Mutating a minibinder against a Bacillales ester cyclase

The target was an ester cyclase from Bacillales, or possibly one domain of it: MTSKERNNAEAVKAFIEDPANRELLERTEQFFAGQWTEAFADRRYAAEEILAQGDKAVARIAMTGTHAGAFAGIEATGRTIKGTQFREFRLEDGRILEHRGWFDTGLLLPQLQSRP

The starting design was a 78-residue minibinder: MVEIKVYRIANFGGEEGKKIKKGFVVIVRFPDQDAPQFVISDYKKVKKKLRKLAKKEGVKDIEEIIKLLEKEIEKALQ

Here is the predicted structure of the unmutated complex.
């Protein structure tokens, strides 16, 4: 990994983990993102893996939240759950110019249905 | 020695009211490369993009790489 790619990965991590960017991370290519923000409180985002190559990067992002509203027919449970988002980035001179995200929703429902 | 990892994205859809599709994050490391390359798209497009990428990288066994991709996609769909 080049110095440029390392610097880009650090910029992506900083972007993801800055609370000021939370609303940007909640805008995704899917219809589902609104349901996430409506049903879960105390939402937090952390970079779990970042792959930088040239002027591009992809991140696997942990999304955590407290189940505080109805989701997929399940009333609030109060549980803290972990979801996953993938987001791709295009950078220029260490600055993020474009980014797009996708929620991977496949693991949310089992967490709400399992017993402690 | 091409390495492929695939993550599934449920509800890989476009605009609201459009048909929901499955999407995939495909991470590939070609021989002699320090960094992996990646593609994010639906099933049809990830195969097309990986073929293009493999051709650019001068890979002889492009169809073998596509077969490996299909295997990894099946794993991700479980």
């Amino acid at each position: 990994m080049t110095s440029k790619e390392r610097n880009n990965a650090e910029a992506v991590k900083a972007f993801i983990e800055d609370p000021a960017n939370r609303e940007l991370l909640e805008r995704t290519e899917q219809f589902f993102a609104g349901q996430w923000t409506e049903a879960f409180a105390d939402r937090r985002y952390a970079a779990e893996e970042i792959l930088a190559q040239g002027d591009k990067a992809v991140a696997r992002i942990a999304m955590t939240g407290t189940h505080a509203g109805a989701f997929a027919g399940i009333e609030a449970t109060g549980r803290t759950i972990k979801g996953t988002q993938f987001r791709e980035f295009r950078l220029e001179d260490g600055r993020i110019l474009e980014h797009r995200g996708w929620f991977d929703t496949g693991l949310l429902l089992p967490q709400l249905q399992s017993r402690p | 020695m091409v390495e492929i990892k695939v993550y599934r994205i449920a509800n890989f859809g476009g605009e609201e009211g459009k048909k929901i599709k499955k999407g995939f994050v495909v991470i590939v490391r070609f021989p002699d490369q320090d960094a992996p390359q990646f593609v994010i798209s639906d099933y049809k497009k990830v195969k097309k993009k990986l073929r293009k990428l493999a051709k650019k990288e001068g890979v002889k066994d492009i169809e073998e790489i596509i077969k490996l991709l299909e295997k990894e996609i099946e794993k991700a769909l479980q």

The site lay mainly on target strands, including L51, Q53, V58, R60, F86, E88 and W102, with Q30 and F31 in a nearby loop. It mixed nonpolar surfaces with polar and charged side chains, and the binder met it with three strands and adjoining loops. All structures and binding effects here were computed, and none has been tested by experiment.

Each step was compared with the reference, the best design up to that point. Mutations always refer to the binder.

Step 1. R8Q in the first strand and Q37R in the third were predicted to strengthen binding greatly. Position 8 only grazed target D104 before and after, and lost a faint contact with G106. Arginine at 37 lay against target Q53, as glutamine had, while binder N11 lost its hydrogen bonds to target Q30 and T105. These contacts did not explain the gain. Both mutations entered the reference.

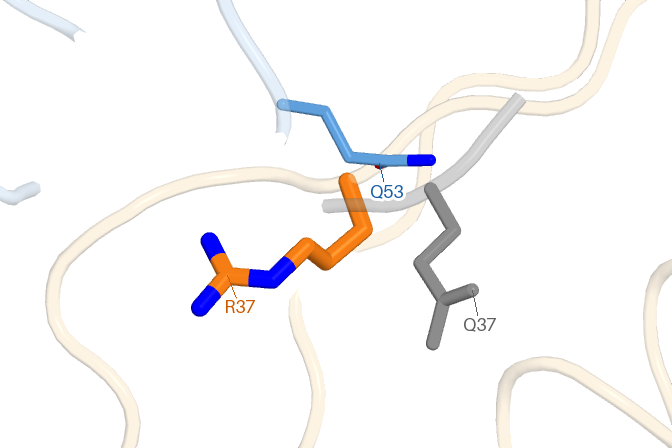
Q37R beside target Q53, with the old side chain in gray, the new one in orange and target residues in blue. These views use one predicted model apiece and draw its polar contacts as dashes; some don't hold up in repeat predictions, and the text doesn't count them.

Step 2. With Y7N in the first strand and P36V in a loop, the modelled interaction became much weaker. Binder Y7 had rested on target R60 and F86, and P36 on target L51; the variant had no reliable placement. A tyrosine ring can cover both an arginine and another aromatic ring, which the short, polar asparagine probably could not. Losing proline's rigidity may also have mattered. The reference was kept.

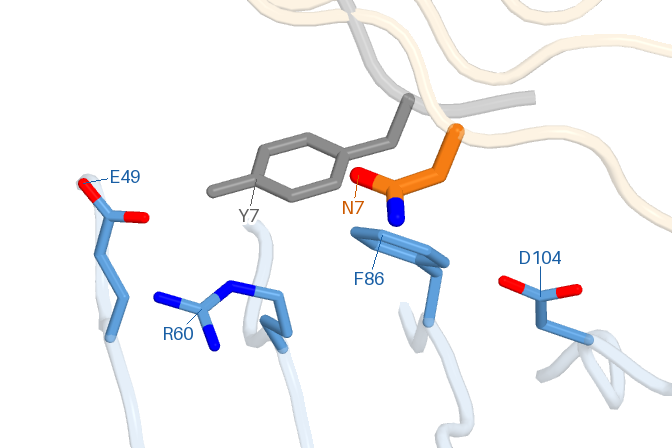
Y7N with target E49, R60, F86 and D104.

Step 3. The loop mutation A35M and the third-strand mutation F38N were predicted to impair binding severely. Binder A35 had touched target M1, while F38 had lain against target L51, Q53, K56, A57 and V58 and made a backbone hydrogen bond with Q53. No dependable complex emerged. Asparagine probably offered too little nonpolar surface for this patch, though A35M could have contributed. Neither was retained.

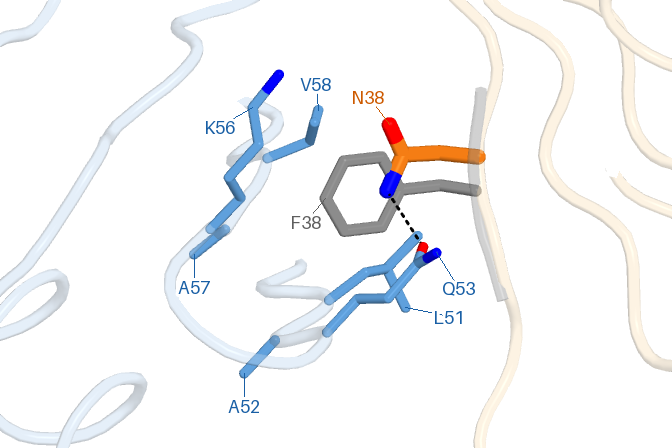
F38N with target L51, A52, Q53, K56, A57 and V58.

Step 4. A variant with N11L in the first strand and F38Y was predicted to bind better. Position 11 exchanged its contact with target Q30 for packing on W102, a suitable partner for leucine. Tyrosine at 38 kept most of phenylalanine's contacts, gave up target K56 and added a hydrogen bond to E88, whose carboxylate suits a hydroxyl. Either change could have outweighed the loss of binder F12's contact with target W102 and of A10's backbone hydrogen bond with Q30. Both were carried forward.

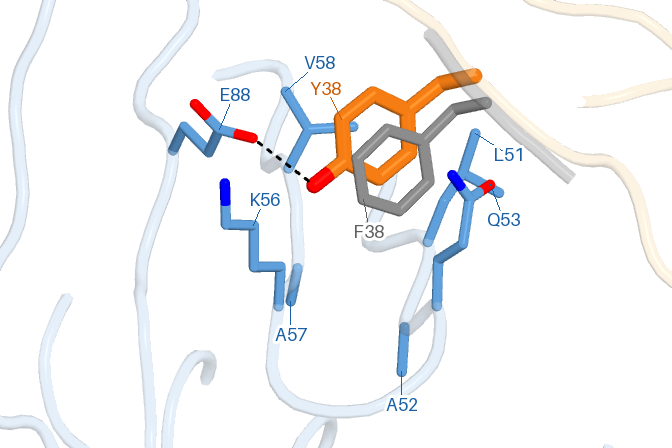
F38Y with target L51, A52, Q53, K56, A57, V58 and E88.

Step 5. Y7L, A10R and E15D together were predicted to weaken binding sharply. In the reference, binder Y7 had covered target R60 and F86, A10 had touched Q30 and paired its backbone with F103, and the loop residue E15 had met F31. The variant could not be positioned with confidence. Leucine lacked the flat ring, and arginine may have been too long for position 10, but the three effects were inseparable. All were dropped.

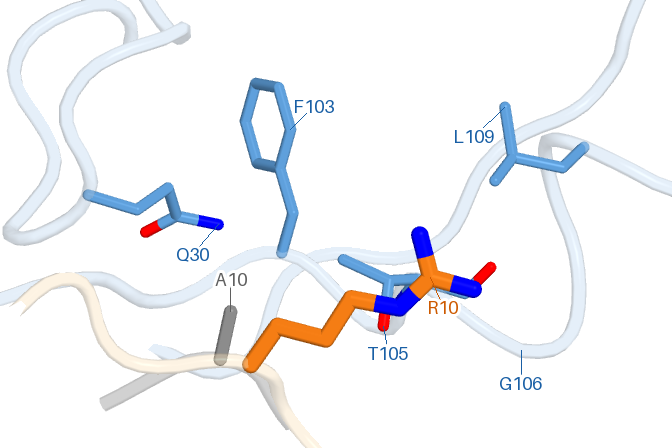
A10R laid onto the earlier design's pose, with target Q30, F103, T105, G106 and L109.

Step 6. The modelled interaction was far weaker with L11M and the third-strand mutation I40F. Binder L11 and I40 had both leaned on target W102, with I40 also reaching E88, and the new complex was uncertain. Since both replacements were hydrophobic, greasiness alone was evidently not enough. The branched shapes of the original pair may have fitted the tryptophan better. The reference stood.

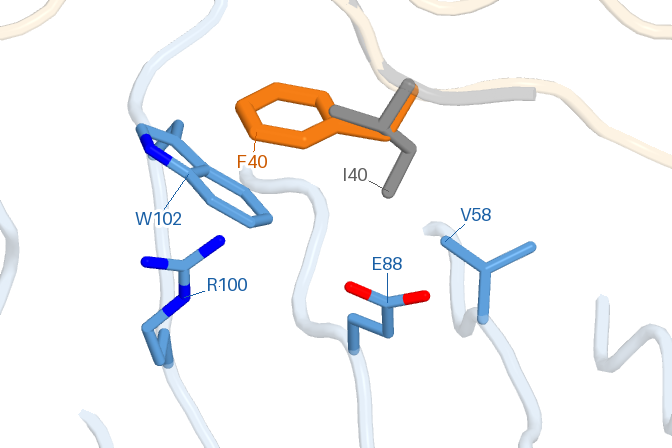
I40F laid onto the earlier design's pose, with target V58, E88, R100 and W102.

Step 7. Y7L combined with Q8F was predicted to bind much worse. Binder Y7 had packed against target R60 and F86, whereas Q8 had only skimmed F103, D104 and T105. No trustworthy arrangement was found for the variant. Another setback without Y7 suggested that its ring mattered, although a bulky phenylalanine at 8 could also have interfered. The pair was discarded.

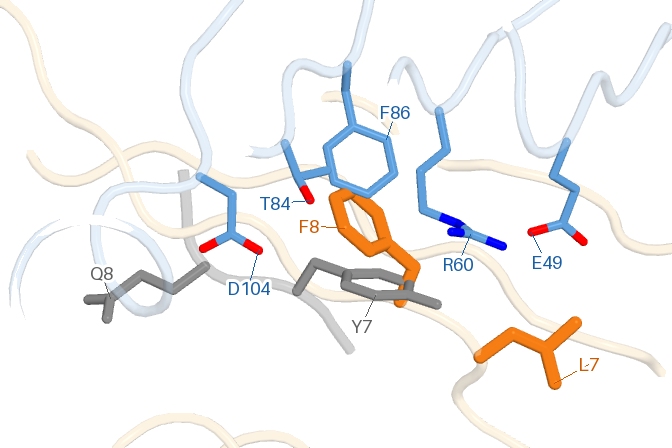
Y7L and Q8F laid onto the earlier design's pose, with target E49, R60, T84, F86 and D104.

Step 8. The loop mutation F12M, paired with Y38H, was predicted to impair binding heavily and left the binder's placement unresolved. Binder F12 had made only a glancing contact with target E29, while Y38 had spanned the patch from L51 and V58 to E88. That made Y38H the likelier cause: histidine is aromatic, but smaller and more polar, and may not have bridged the same distance. The reference was unchanged.

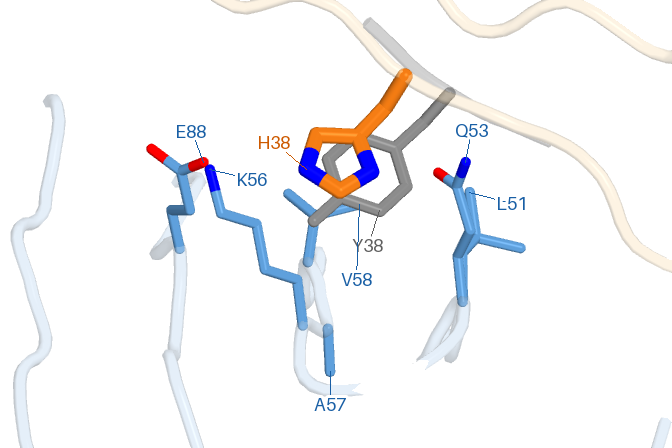
Y38H with target L51, Q53, K56, A57, V58 and E88.

Step 9. Under R37Y and Y38Q, the modelled interaction weakened drastically. These binder neighbors had both contacted target Q53, and Y38 had also supplied the hydrogen bond to E88. The variant settled into no convincing complex. Glutamine can form hydrogen bonds but has no ring to lay over target A57 and V58, and a tyrosine one position earlier apparently did not substitute. Neither mutation was adopted.

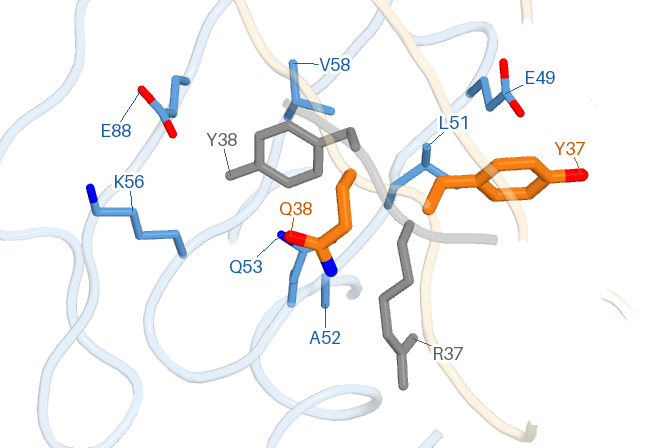
Y38Q and R37Y laid onto the earlier design's pose, with target E49, L51, A52, Q53, K56, V58 and E88.

Step 10. Y7M with F12W was predicted to weaken binding greatly. The modelled complex was too uncertain to show what replaced binder Y7's contacts with target R60 and F86, or F12's light touch on E29. Flexible methionine, like leucine and asparagine, may have been a poor stand-in for a flat ring, although Y7 was never changed alone. The reference remained in place.

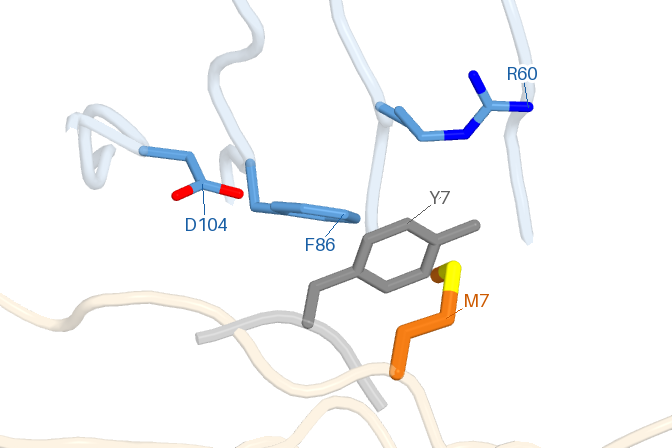
Y7M with target R60, F86 and D104.

Step 11. A10P, G14K and Q33I were predicted to improve binding. Proline at 10 gave up alanine's backbone hydrogen bond with target F103 but packed against Q30, F103 and D104. Its compact ring may have filled that space while stiffening the chain. Neither loop residue, K14 or I33, held a lasting target contact, and G14 had only brushed target F31. Elsewhere, binder A35 gained contact with target M1, and Y38 lost L51. Proline was the most visible explanation, but it was not tested alone. All three joined the reference.

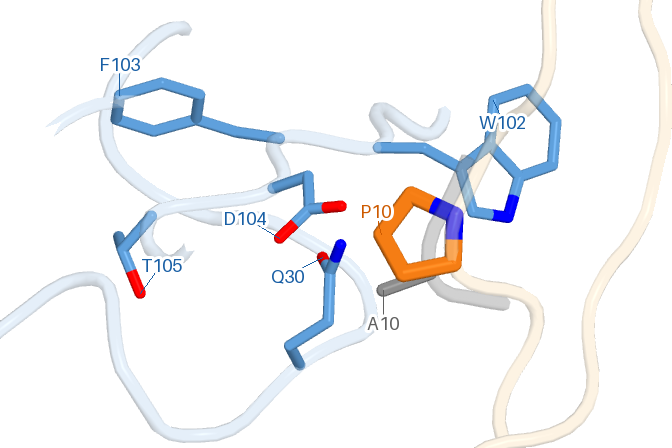
A10P with target Q30, W102, F103, D104 and T105.

Step 12. The variant carrying P10Y and the helix mutation L53Q was predicted to bind far worse. Tyrosine at 10 made a backbone hydrogen bond with target Q30 and packed on Q30, F32 and T105, leaving F103 and D104. Binder residue 53 went from grazing target Q53 to hydrogen bonding with it. Meanwhile, binder I9 lost target F86 and A35 lost M1. The new hydrogen bonds apparently did not repay the disturbed packing, and the variant was set aside.

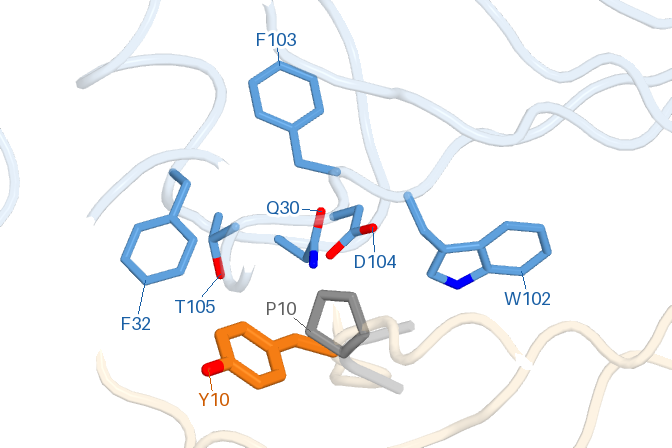
P10Y with target Q30, F32, W102, F103, D104 and T105.

Step 13. P10E and R37Q were predicted to impair binding substantially. Glutamate at 10 kept target Q30 but lost F103 and D104, perhaps in part because it shared D104's negative charge. Restoring glutamine at 37 reduced the packing on target Q53 to faint contacts with L51 and Q53. Both positions lost contact, so either could have been responsible. The reference kept P10 and R37.

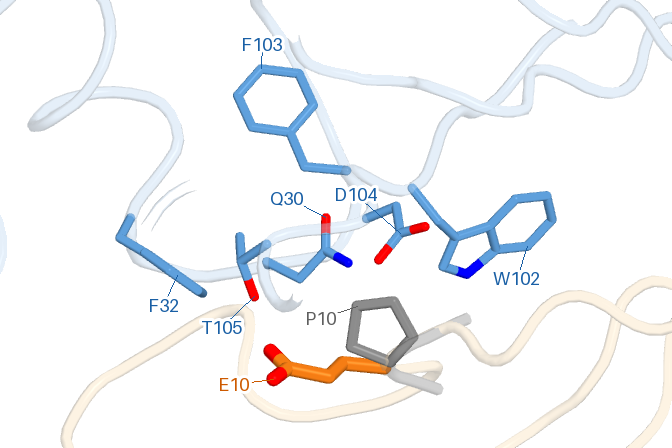
P10E with target Q30, F32, W102, F103, D104 and T105.

Step 14. F12Y and L53I left predicted binding essentially unchanged. Binder F12 had by now packed on target Q30, while tyrosine only skimmed E29 and Q30. Isoleucine at 53 grazed target Q53 as leucine had, and binder Y38 regained target L51. These peripheral positions seemed to tolerate conservative swaps, but the variant did not replace the reference.

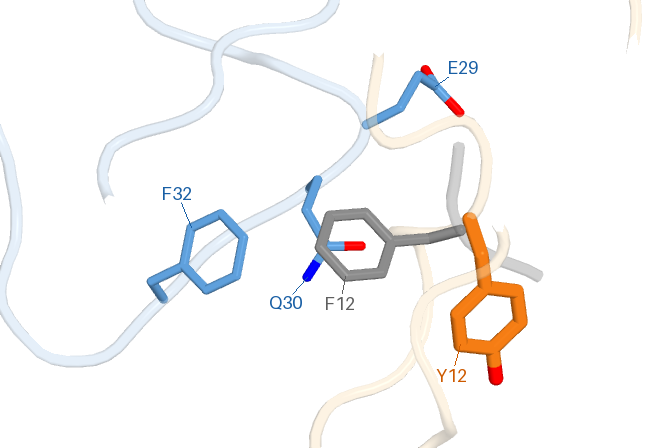
F12Y with target E29, Q30 and F32.

Step 15. When F12Y came with P36G, the modelled interaction became much weaker. Y12 just reached target E29, and glycine kept only a trace of proline's contact with target L51. Binder P10 lost target F103 and D104, and binder K5 approached the like-charged target R60, although Y38 recovered L51. Because F12Y had been tolerated in step 14, P36G was the probable cause, removing both a nonpolar surface and a restraint on the loop. The variant was not kept.

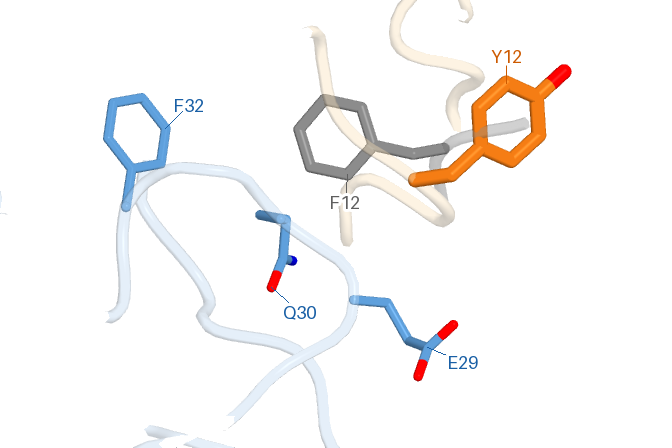
F12Y with target E29, Q30 and F32.

Step 16. I9G in the first strand and F12L were predicted to weaken binding severely. Binder I9 had packed on target F86 and W102, whereas glycine scarcely touched W102 and F103, and L12 lost the contact with Q30. The binder shifted: P10 gained target W102 but left D104, L11 left W102, and Y38 gained L51 but lost its hydrogen bond to E88. Removing isoleucine probably took away a support for the whole strand. The reference was retained.

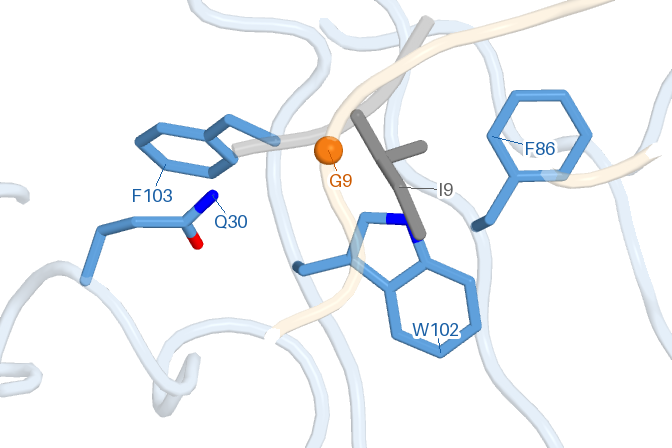
I9G with target Q30, F86, W102 and F103.

The best design overall came from step 11 and carried R8Q, A10P, N11L, G14K, Q33I, Q37R and F38Y. It had a confidently modelled interface and was predicted to bind far better than the starting design.

Its sequence was: MVEIKVYQIPLFGKEEGKKIKKGFVVIVRFPDIDAPRYVISDYKKVKKKLRKLAKKEGVKDIEEIIKLLEKEIEKALQ

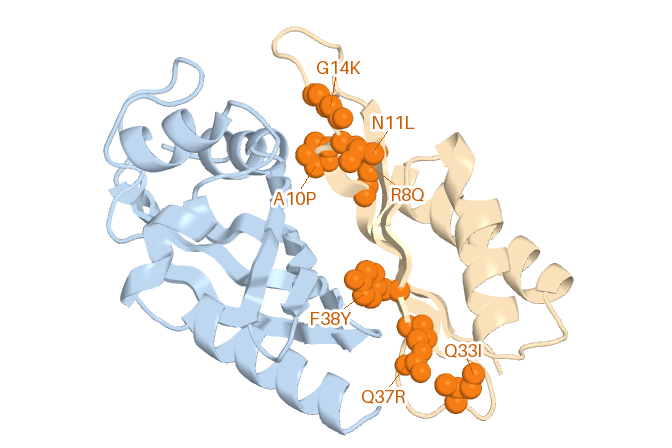
The whole final complex, with the target in pale blue, the binder in pale orange and side chains that differ from the start as orange spheres.

For this target, the predictions favored a binder that covered the exposed strands with closely fitting side chains. That meant tyrosine at binder position 7 against target R60 and F86, and branched hydrophobic residues at 9, 11 and 40 around target W102. At 38, they favored a large aromatic ring over target A57 and V58, preferably tyrosine, which also reached E88. Proline suited position 10, beside target Q30, F103 and D104, and position 36, against L51, while arginine at 37 lay along target Q53. Binder V25 and I27 added nonpolar contacts with target F86 and L51 but were never varied.

The predictions argued against losing the ring at 7, smaller polar residues at 38, bulky or charged residues at 10, and glycine at 9 or 36. New hydrogen bonds appeared worthwhile only where the surrounding packing largely survived. Because every step combined mutations, these preferences for individual positions remained inferences.